# A nanobody against the helical face of a Bacteroidota toxin

The site on this Bacteroidota toxin poses a mixed chemical problem. Its helices expose aliphatic and aromatic side chains among acidic and basic ones, so a binder must cover greasy surface without stranding the charges beside it. The binder here is a nanobody. All structures and binding effects described below are computed, and none has been measured.

Target sequence: MAKIRLSRKAIADLDGIWDYTVETWSEDQAVVYYRQIHTSILGLNRLPAFLEKKYEIIKPGLMGHKVGHHIIFYRKHRDGSIWVVRILHERMDYQRHLKATYGP

Starting nanobody: QVQLVESGGGLVQAGGSLRLSCAASGLTSSINGMGWFRQAPGKEREFVAAIILFDLPVYADSVKGRFTISRDNSKNTQYLQMNSLKPEDTAVYYCAASRSFVSITAEKFDYWGQGTQVTVSS

The two are predicted to dock like this:
């Protein structure tokens, strides 16, 4: 059905979250949290509008969806596919981190 | 105790296809990721493909659109379908397993197979 792709930076974001969660809490807690992230990513193309936040000021077409303490930043393509751009902690400076992402 | 055994390598002409298999045994509950790497002579081992976050495939840019990773959990086997092969794809291909759900760097993989040779002639 809809294709889901993660950018290299989004994969690195997830790797850092894994390292932090395992180091700070436990592998069991990291697995639970990653199940939540996975479920959220799989559902991005079917989100009700009130759960989608538009970040147009940062980049036209950029969307965000909160899961736990992080925001999944993504774009939708016309064919229904989803491109996950970044997964950033909710307290981070989104504008700075996302502008670095949109380079070539 | 964890063992990964690759198969399906061989010689193929450019434009051809091969399917690699990785049979896993002795997997523990702490093994959360599996993927493919390759190493050409004189080069560093490089990432090819992995399934991360339980079921999401990711690919190196050099193989996107040509390679497809999949798995059969009932057989503890992972597959790499390689289409439109180029001479640049010539390498030893390694199956690898990790405790992380999201790693695509070789340093994060704890278990490795012996490798299977793929040779693509021009």
């Amino acid at each position: 059905m809809a294709k889901i792709r993660l950018s290299r930076k989004a994969i690195a974001d997830l790797d850092g979250i894994w390292d932090y969660t395992v180091e700070t809490w436990s592998e069991d807690q990291a697995v639970v949290y990653y199940r939540q992230i996975h479920t959220s990513i799989l559902g991005l193309n079917r989100l009700p509008a009130f759960l989608e936040k538009k970040y147009e000021i940062i980049k036209p077409g950029l969307m965000g969806h909160k899961v736990g303490h992080h925001i999944i930043f993504y774009r939708k393509h016309r064919d229904g596919s989803i491109w996950v751009v970044r997964i950033l902690h909710e307290r981070m400076d989104y504008q700075r981190h996302l502008k670095a992402t949109y380079g070539p | 105790q964890v063992q990964l055994v690759e198969s399906g390598g061989g010689l193929v002409q450019a434009g051809g296809s091969l399917r690699l298999s990785c049979a896993a045994s002795g997997l523990t509950s702490s093994i959360n990721g599996m993927g493919w790497f390759r190493q050409a002579p004189g080069k560093e081992r490089e990432f090819v493909a992995a399934i991360i976050l339980f079921d999401l495939p990711v690919y190196a840019d050099s193989v996107k659109g040509r390679f497809t990773i999949s798995r059969d959990n009932s057989k503890n086997t992972q597959y790499l379908q390689m289409n439109s092969l180029k001479p640049e794809d010539t390498a030893v291909y390694y199956c690898a397993a990790s405790r992380s759900f999201v790693s695509i760097t070789a340093e994060k993989f704890d278990y490795w197979g012996q490798g299977t040779q793929v040779t693509v002639s021009s």

Numbering runs sequentially along each chain and follows no antibody scheme. Substituted positions belong to the nanobody, and target residues are marked as the toxin's. Each candidate is built on and compared with the best design so far, called the reference.

## CDR2 and its surroundings

The first candidate combines S to N at position 30, I to K at 52, F to Y at 54 and L to F at 56. S30, in CDR1, has no steady contact. In CDR2, I52 rests on toxin I11, F54 lies against toxin Y34, R35 and H38, and L56 grazes toxin L6. Predicted affinity falls sharply, and no reliable pose emerges. A charge placed against toxin I11 is a plausible liability, but the four effects cannot be separated.

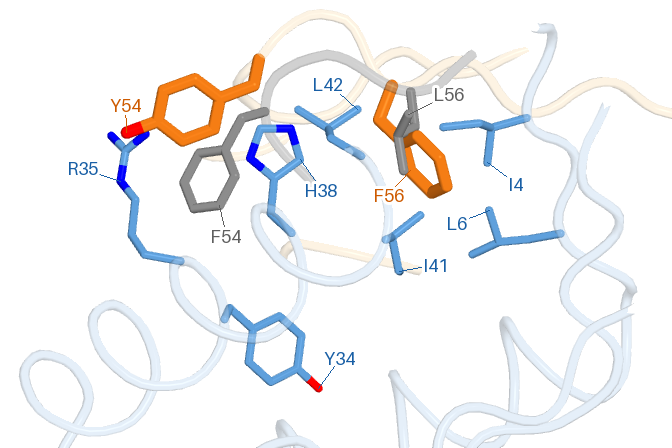
F to Y at 54 and L to F at 56, overlaid on the reference pose near toxin L6, Y34, R35 and H38, with old side chains gray, new ones orange and toxin residues blue. Throughout, dashed lines are the polar contacts of just the one model drawn; the text counts only contacts that most of the models share.

The next candidate carries N to W at position 32, D to H at 55, Y to W at 59 and S to G at 103. D55 hydrogen-bonds to toxin H38 and lies against it. N32 and S103 only brush toxin W18 and D15, respectively, and Y59 has no stable partner. The set is predicted to be strongly deleterious, and its placement is uncertain. Loss of the aspartate, added bulk or a more flexible CDR3 could each contribute.

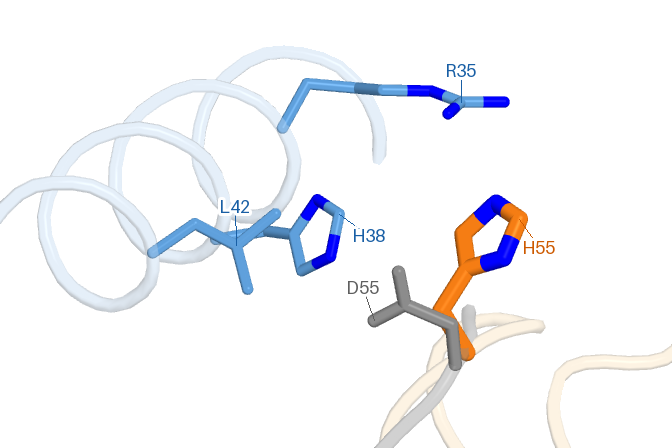
D to H at 55, overlaid on the reference pose near toxin R35, H38 and L42.

## The edges of the hydrophobic surface

I to V at position 104 shortens a CDR3 side chain that sits on toxin I11. The substitution is predicted to be neutral. Valine still reaches toxin I11, suggesting that the extra carbon is dispensable in this setting. The starting design remains the reference.

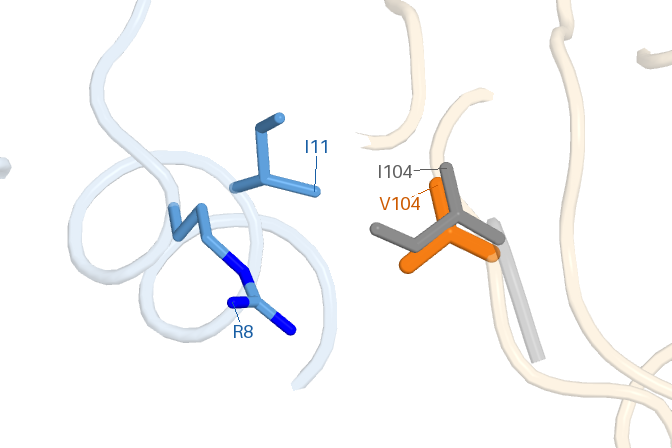
I to V at 104, beside toxin R8 and I11.

D to Q at position 55 replaces the hydrogen-bond partner of toxin H38. This candidate underperforms in silico and cannot be placed with confidence. Glutamine can also form hydrogen bonds, but it is longer and uncharged, so the aspartate's reach or charge may be what suits the histidine.

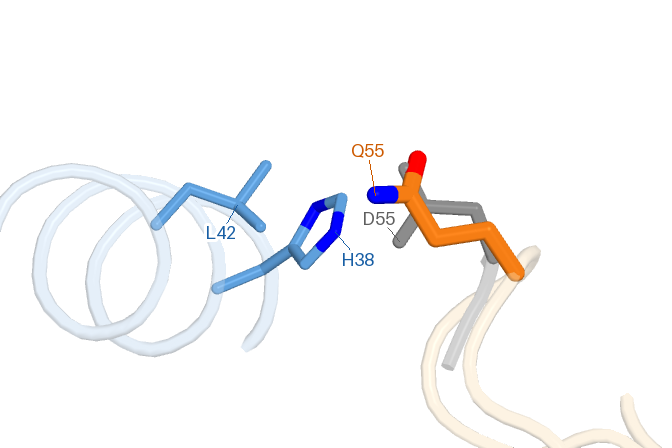
D to Q at 55, beside toxin H38 and L42.

## CDR3 against toxin D15, W18 and Y34

F to V at position 101 removes an aromatic ring that touches toxin W18, V31 and Y34. Predicted affinity rises substantially, and the candidate becomes the reference. V101 keeps toxin W18 and Y34 but gives up V31, which the nanobody's F54 now reaches. V102 also gains toxin W18, and R99 lies closer against its salt-bridge partner, toxin E27. The smaller side chain appears to let its neighbours settle onto the surface.

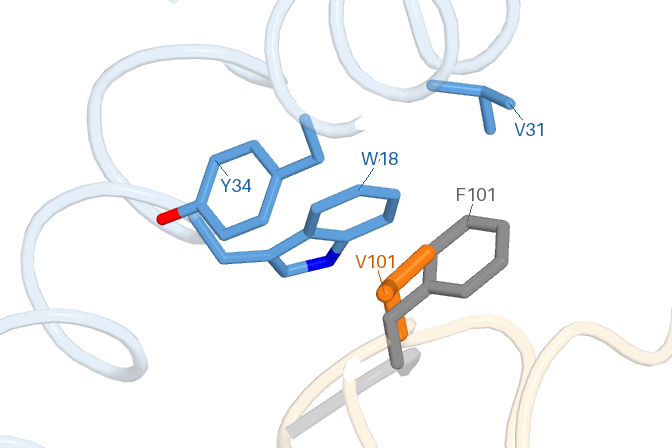
F to V at 101, with toxin W18, V31 and Y34.

S to R at position 100 lengthens a residue that rests on toxin W18. Predicted affinity falls, and serine is retained. The arginine keeps that contact, forms salt bridges with toxin D15 and D19, and hydrogen-bonds to the backbone of the former. However, V102 loses toxin D15 and W18, and R99 no longer lies closely against toxin E27. The new charge pairs may not repay the disturbed packing, especially as K108 already engages both aspartates.

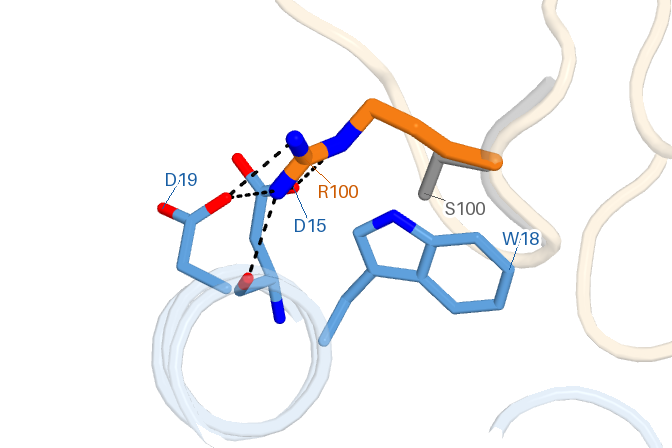
S to R at 100, with toxin D15, W18 and D19.

V to A at position 102 trims a side chain nestled among toxin L14, D15, W18 and Y34. The candidate underperforms by a wide margin in silico. Alanine touches only toxin L14, and the nanobody's L56 loses a contact with toxin I4. The missing methyl groups probably leave a central part of the interface underfilled.

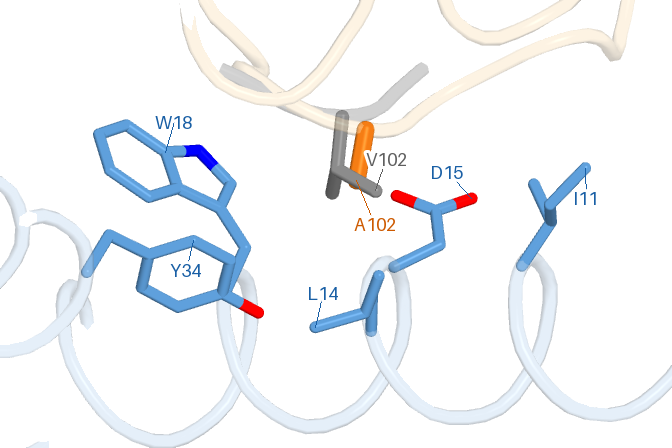
V to A at 102, among toxin I11, L14, D15, W18 and Y34.

I to S at position 104 puts a small polar group where the reference touches toxin R8 and I11. This is predicted to be highly deleterious, and no dependable pose is obtained. Since valine is tolerated in the starting design, the position seems to need a nonpolar cover for toxin I11 more than isoleucine's full length.

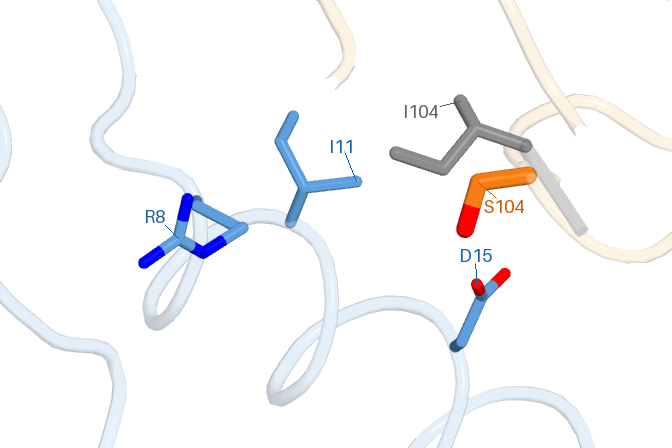
I to S at 104, near toxin R8, I11 and D15.

## The acidic rim

Another candidate combines S to R at position 30, L to I at 56, S to R at 100 and K to R at 108. In the reference, S30 has no steady partner, L56 touches toxin I4, S100 rests on toxin W18, and K108 pairs with toxin D15 and D19. Predicted affinity rises, and all four substitutions enter the new reference.

R30 forms a salt bridge with toxin E27, and I56 shifts onto toxin L6. R100 bridges toxin D15 and D19, bonds to the D15 backbone and keeps W18, while R108 concentrates on toxin D15. L53 trades its contact with toxin L14 and its backbone hydrogen bond to toxin H38 for packing against that histidine, and V102 loses toxin W18. Better charge matching may explain the gain, but no substitution can take sole credit. R100, unfavorable alone, is either helped by its new context or outweighed by the other changes.

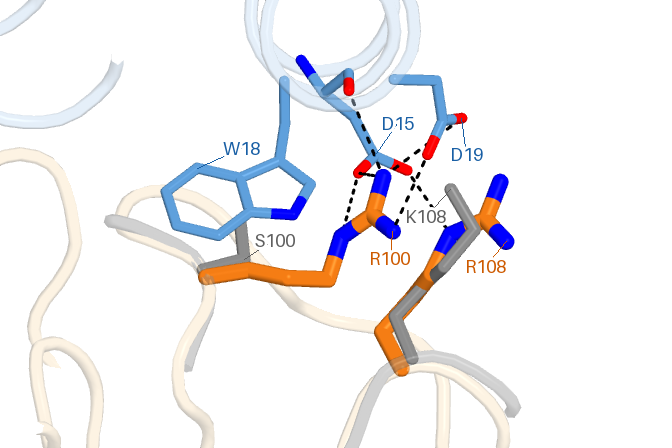
S to R at 100 and K to R at 108, with toxin D15, W18 and D19.

R to K at position 99 exchanges the basic group paired with toxin E27. Predicted affinity is essentially unchanged, and the reference keeps arginine. Lysine preserves the salt bridge, and V102 picks up toxin I11. Either positive side chain appears able to serve the glutamate.

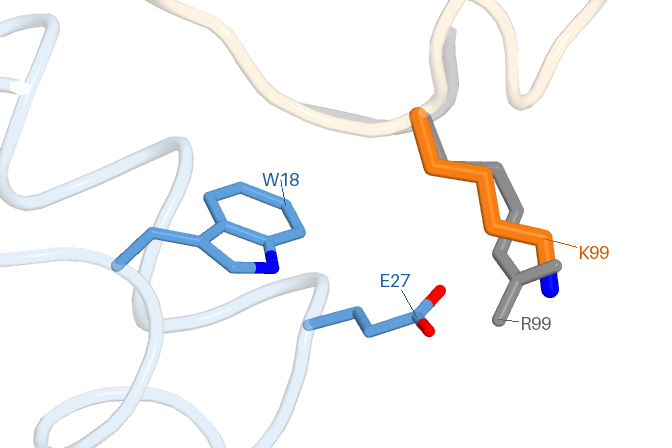
R to K at 99, with toxin W18 and E27.

## The nonpolar centre

The following candidate has L to Y at position 53, F to I at 54, I to V at 56 and I to D at 104. L53 lies on toxin Y34 and H38, F54 spans toxin V31, Y34, R35 and H38, I56 touches toxin L6, and I104 covers toxin I11. Predicted affinity drops steeply, with no trustworthy pose. An aspartate at 104 would fit the poor showing of serine there, although the reshaped CDR2 could matter as much.

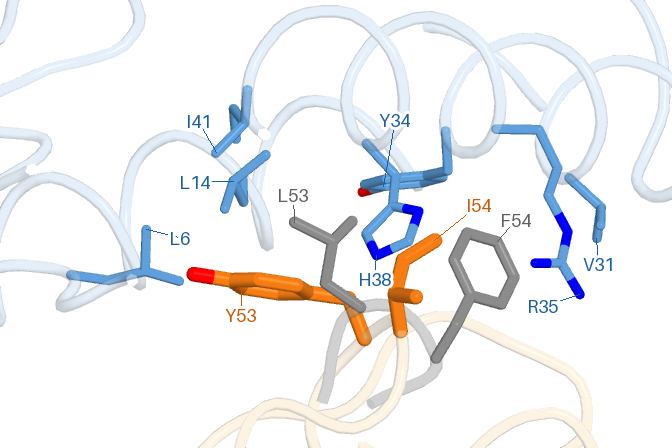
L to Y at 53 and F to I at 54, overlaid on the reference pose near toxin L14, V31, Y34, R35 and H38.

V to M at position 102 places a longer, flexible chain where valine touches toxin L14, D15 and Y34. The substitution is predicted to be strongly deleterious. Methionine keeps toxin L14 and Y34 and reaches I11, but loses D15. Together with the alanine result, this suggests a space that fits a compact, branched side chain.

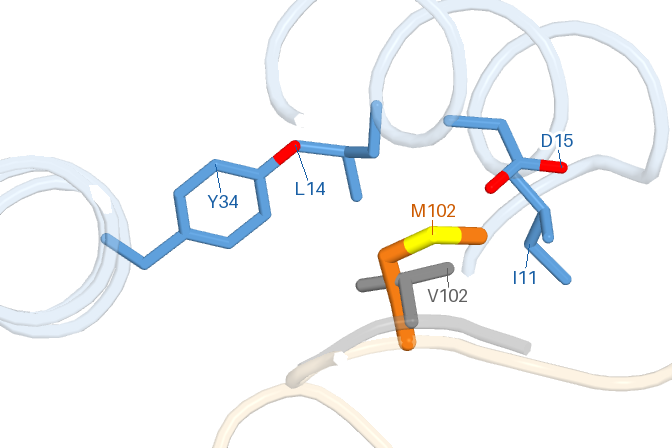
V to M at 102, among toxin I11, L14, D15 and Y34.

## The periphery and its polar contacts

Y to K at position 59 is combined with R to K at 100, I to V at 104 and R to S at 108. Y59 now makes a backbone hydrogen bond to toxin R8, R100 engages toxin D15, W18 and D19, I104 covers toxin I11, and R108 pairs with toxin D15. In silico, the candidate underperforms badly. K59, V104 and S108 have no steady contacts, and K100 keeps the salt bridges and toxin W18 but loses the backbone bond. L53 regains its hydrogen bond to toxin H38, while I52 leaves toxin L6. The losses probably add up, and the valine that reaches toxin I11 in the starting design does not do so here.

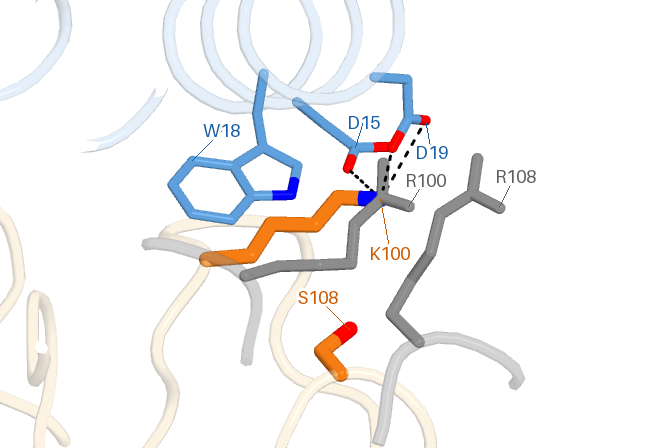
R to K at 100 and R to S at 108, with toxin D15, W18 and D19.

A further candidate carries D to T at position 55, V to L at 58, R to L at 99 and I to L at 104. D55 bonds to toxin H38, R99 pairs with toxin E27, and both V58 and I104 rest on toxin I11. Predicted affinity falls markedly, and the pose is unresolved. The set removes polar partners and alters the cover over toxin I11, and either change could be responsible.

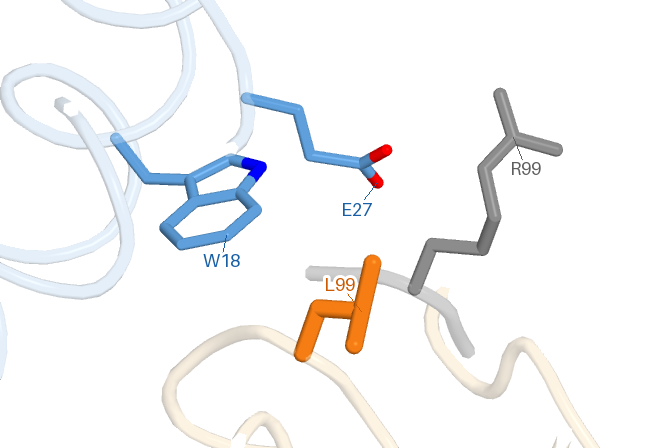
R to L at 99, near toxin W18 and E27.

N to V at position 32 comes with L to I at 53, Y to E at 59 and R to D at 99. N32 skims toxin W18 and V31, L53 lies on toxin Y34 and H38, the Y59 backbone bonds to toxin R8, and R99 pairs with toxin E27. The combination is predicted to be very deleterious. V32 has no steady contact, I53 swaps toxin Y34 for L14, and D99 merely grazes toxin W18. E59 keeps the backbone bond and adds a salt bridge to toxin R5, and R108 gains toxin D19. However, F54 loses toxin V31, and R100 loses its bonds to toxin D15. Reversing the charge next to toxin E27 is a likely cost, though it is not isolated.

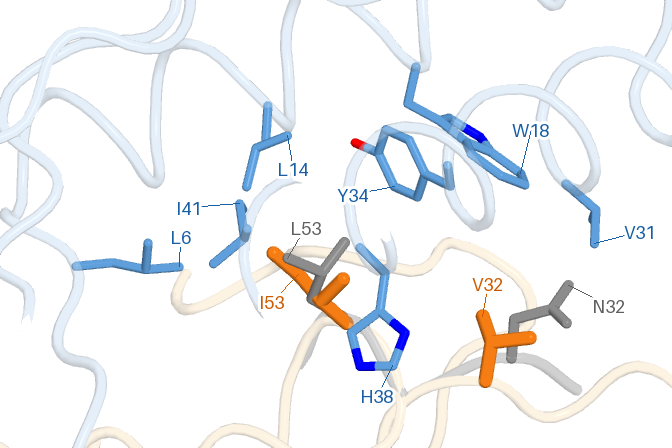
L to I at 53 and N to V at 32, with toxin L14, W18, V31, Y34 and H38.

## The helix bearing toxin E27, Y34 and H38

F to Y at position 54, now on its own, adds a hydroxyl to the ring spanning toxin V31, Y34, R35 and H38. Predicted affinity falls sharply. Tyrosine keeps only toxin R35 and H38. Elsewhere, I52 loses toxin L6, V102 loses toxin D15 and R100 loses its backbone bond, despite gains by L53, V102 and R108. The hydroxyl may be hard to accommodate, displacing the ring from its nonpolar neighbours.

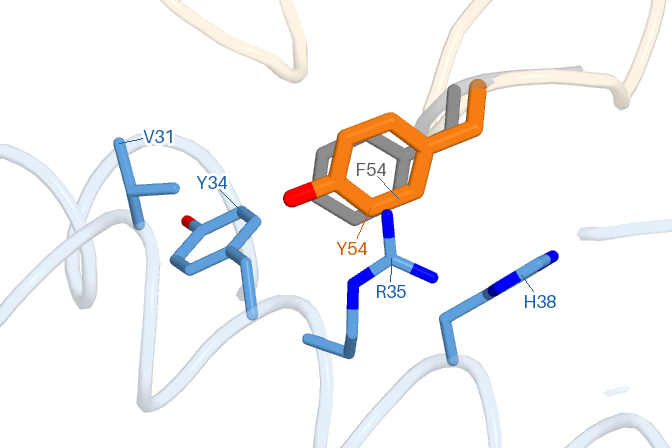
F to Y at 54, with toxin V31, Y34, R35 and H38.

R to W at position 30 replaces the CDR1 partner of toxin E27 with a large aromatic group. This candidate greatly underperforms in silico. Tryptophan finds no steady contact, and a new salt bridge from R108 to toxin D19 does not compensate. The position appears to reward charge over bulk, supporting a role for R30 in the earlier combined gain.

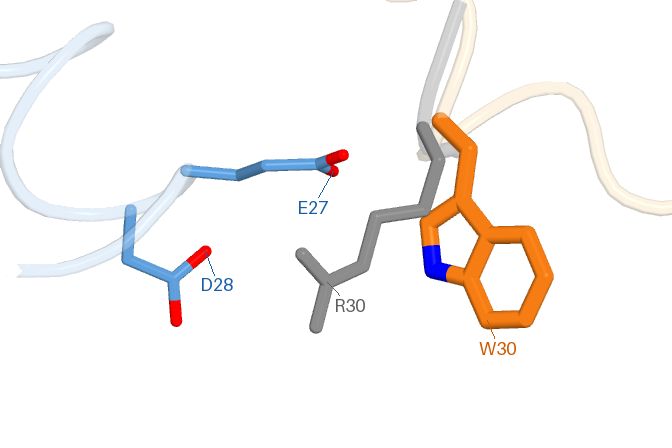
R to W at 30, near toxin E27 and D28.

F to G at position 54 removes the side chain lying across toxin V31, Y34, R35 and H38. The predicted loss of affinity is large. Glycine holds none of these contacts, and both R100 and V102 loosen on toxin D15, although L53, V102 and I104 make gains elsewhere. With the tyrosine result, this suggests that the patch needs to be covered, and by a nonpolar group.

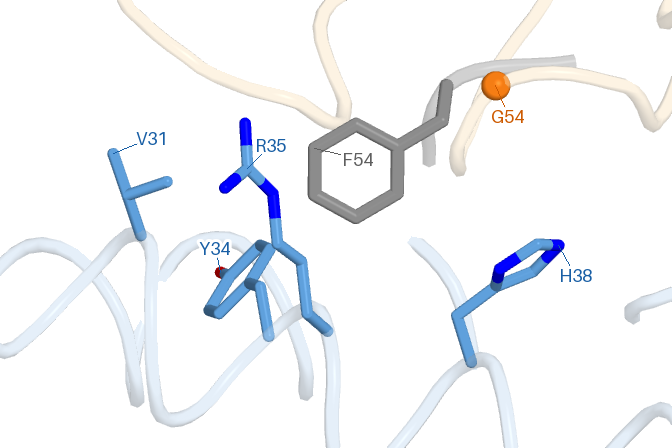
F to G at 54, with toxin V31, Y34, R35 and H38.

F to L at position 54 is joined by Y to F at 59, R to E at 100 and V to G at 101. F54 covers the same patch, the Y59 backbone bonds to toxin R8, R100 engages toxin D15, W18 and D19, and V101 touches toxin W18 and Y34. The set is predicted to be severely deleterious and yields no credible pose. Glutamate would be expected to repel the toxin's aspartates, and glycine leaves no side chain to meet its rings, but the individual costs are unknown.

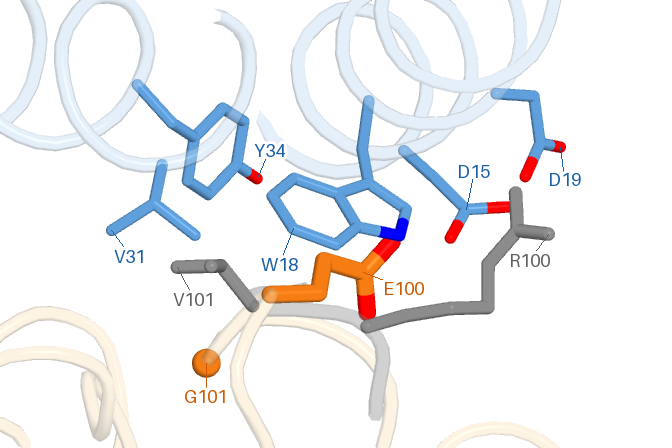
R to E at 100 and V to G at 101, near toxin D15, W18, D19, V31 and Y34.

## The resulting interface

The best design differs from the start by R30, I56, R100, V101 and R108. It far outperforms the starting nanobody in silico, and its interface is predicted with confidence, although framework K75 lies near the like charge of toxin R35.

Final nanobody: QVQLVESGGGLVQAGGSLRLSCAASGLTSRINGMGWFRQAPGKEREFVAAIILFDIPVYADSVKGRFTISRDNSKNTQYLQMNSLKPEDTAVYYCAASRRVVSITAERFDYWGQGTQVTVSS

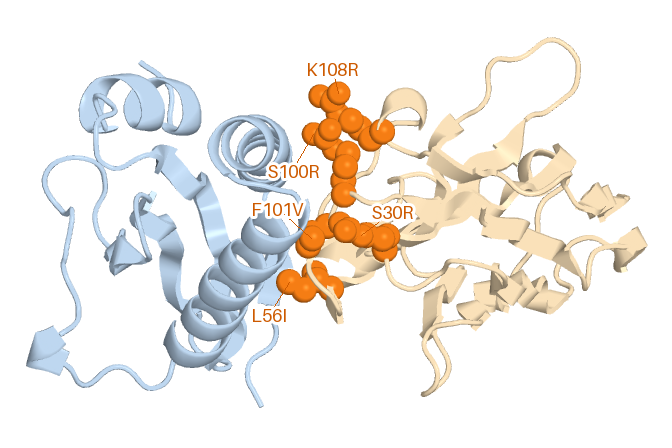
The final complex, with the toxin pale blue, the nanobody pale orange and the side chains that differ from the start as orange spheres.

The predictions favor a closely fitted nonpolar centre. Phenylalanine at 54 covers toxin V31, Y34, R35 and H38, supported by L53 and by D55, which hydrogen-bonds to the histidine. Valine is preferred to phenylalanine at 101, against toxin W18 and Y34, and to alanine or methionine at 102, against toxin L14 and Y34. Aliphatic side chains at 52, 56, 58 and 104 cover toxin L6 and I11.

Around this centre, the predictions favor positive charge facing the toxin's acids: arginine at 30 and arginine or lysine at 99 for toxin E27, and arginines at 100 and 108 for toxin D15 and D19. The support for the latter pair comes only from combined substitutions. The predictions disfavor adding a hydroxyl or removing the ring at 54, glutamine at 55, a polar side chain at 104, and aromatic bulk in place of the charge at 30. Acids facing the acidic rim also appear best avoided, as do new salt bridges made at the expense of neighbouring packing.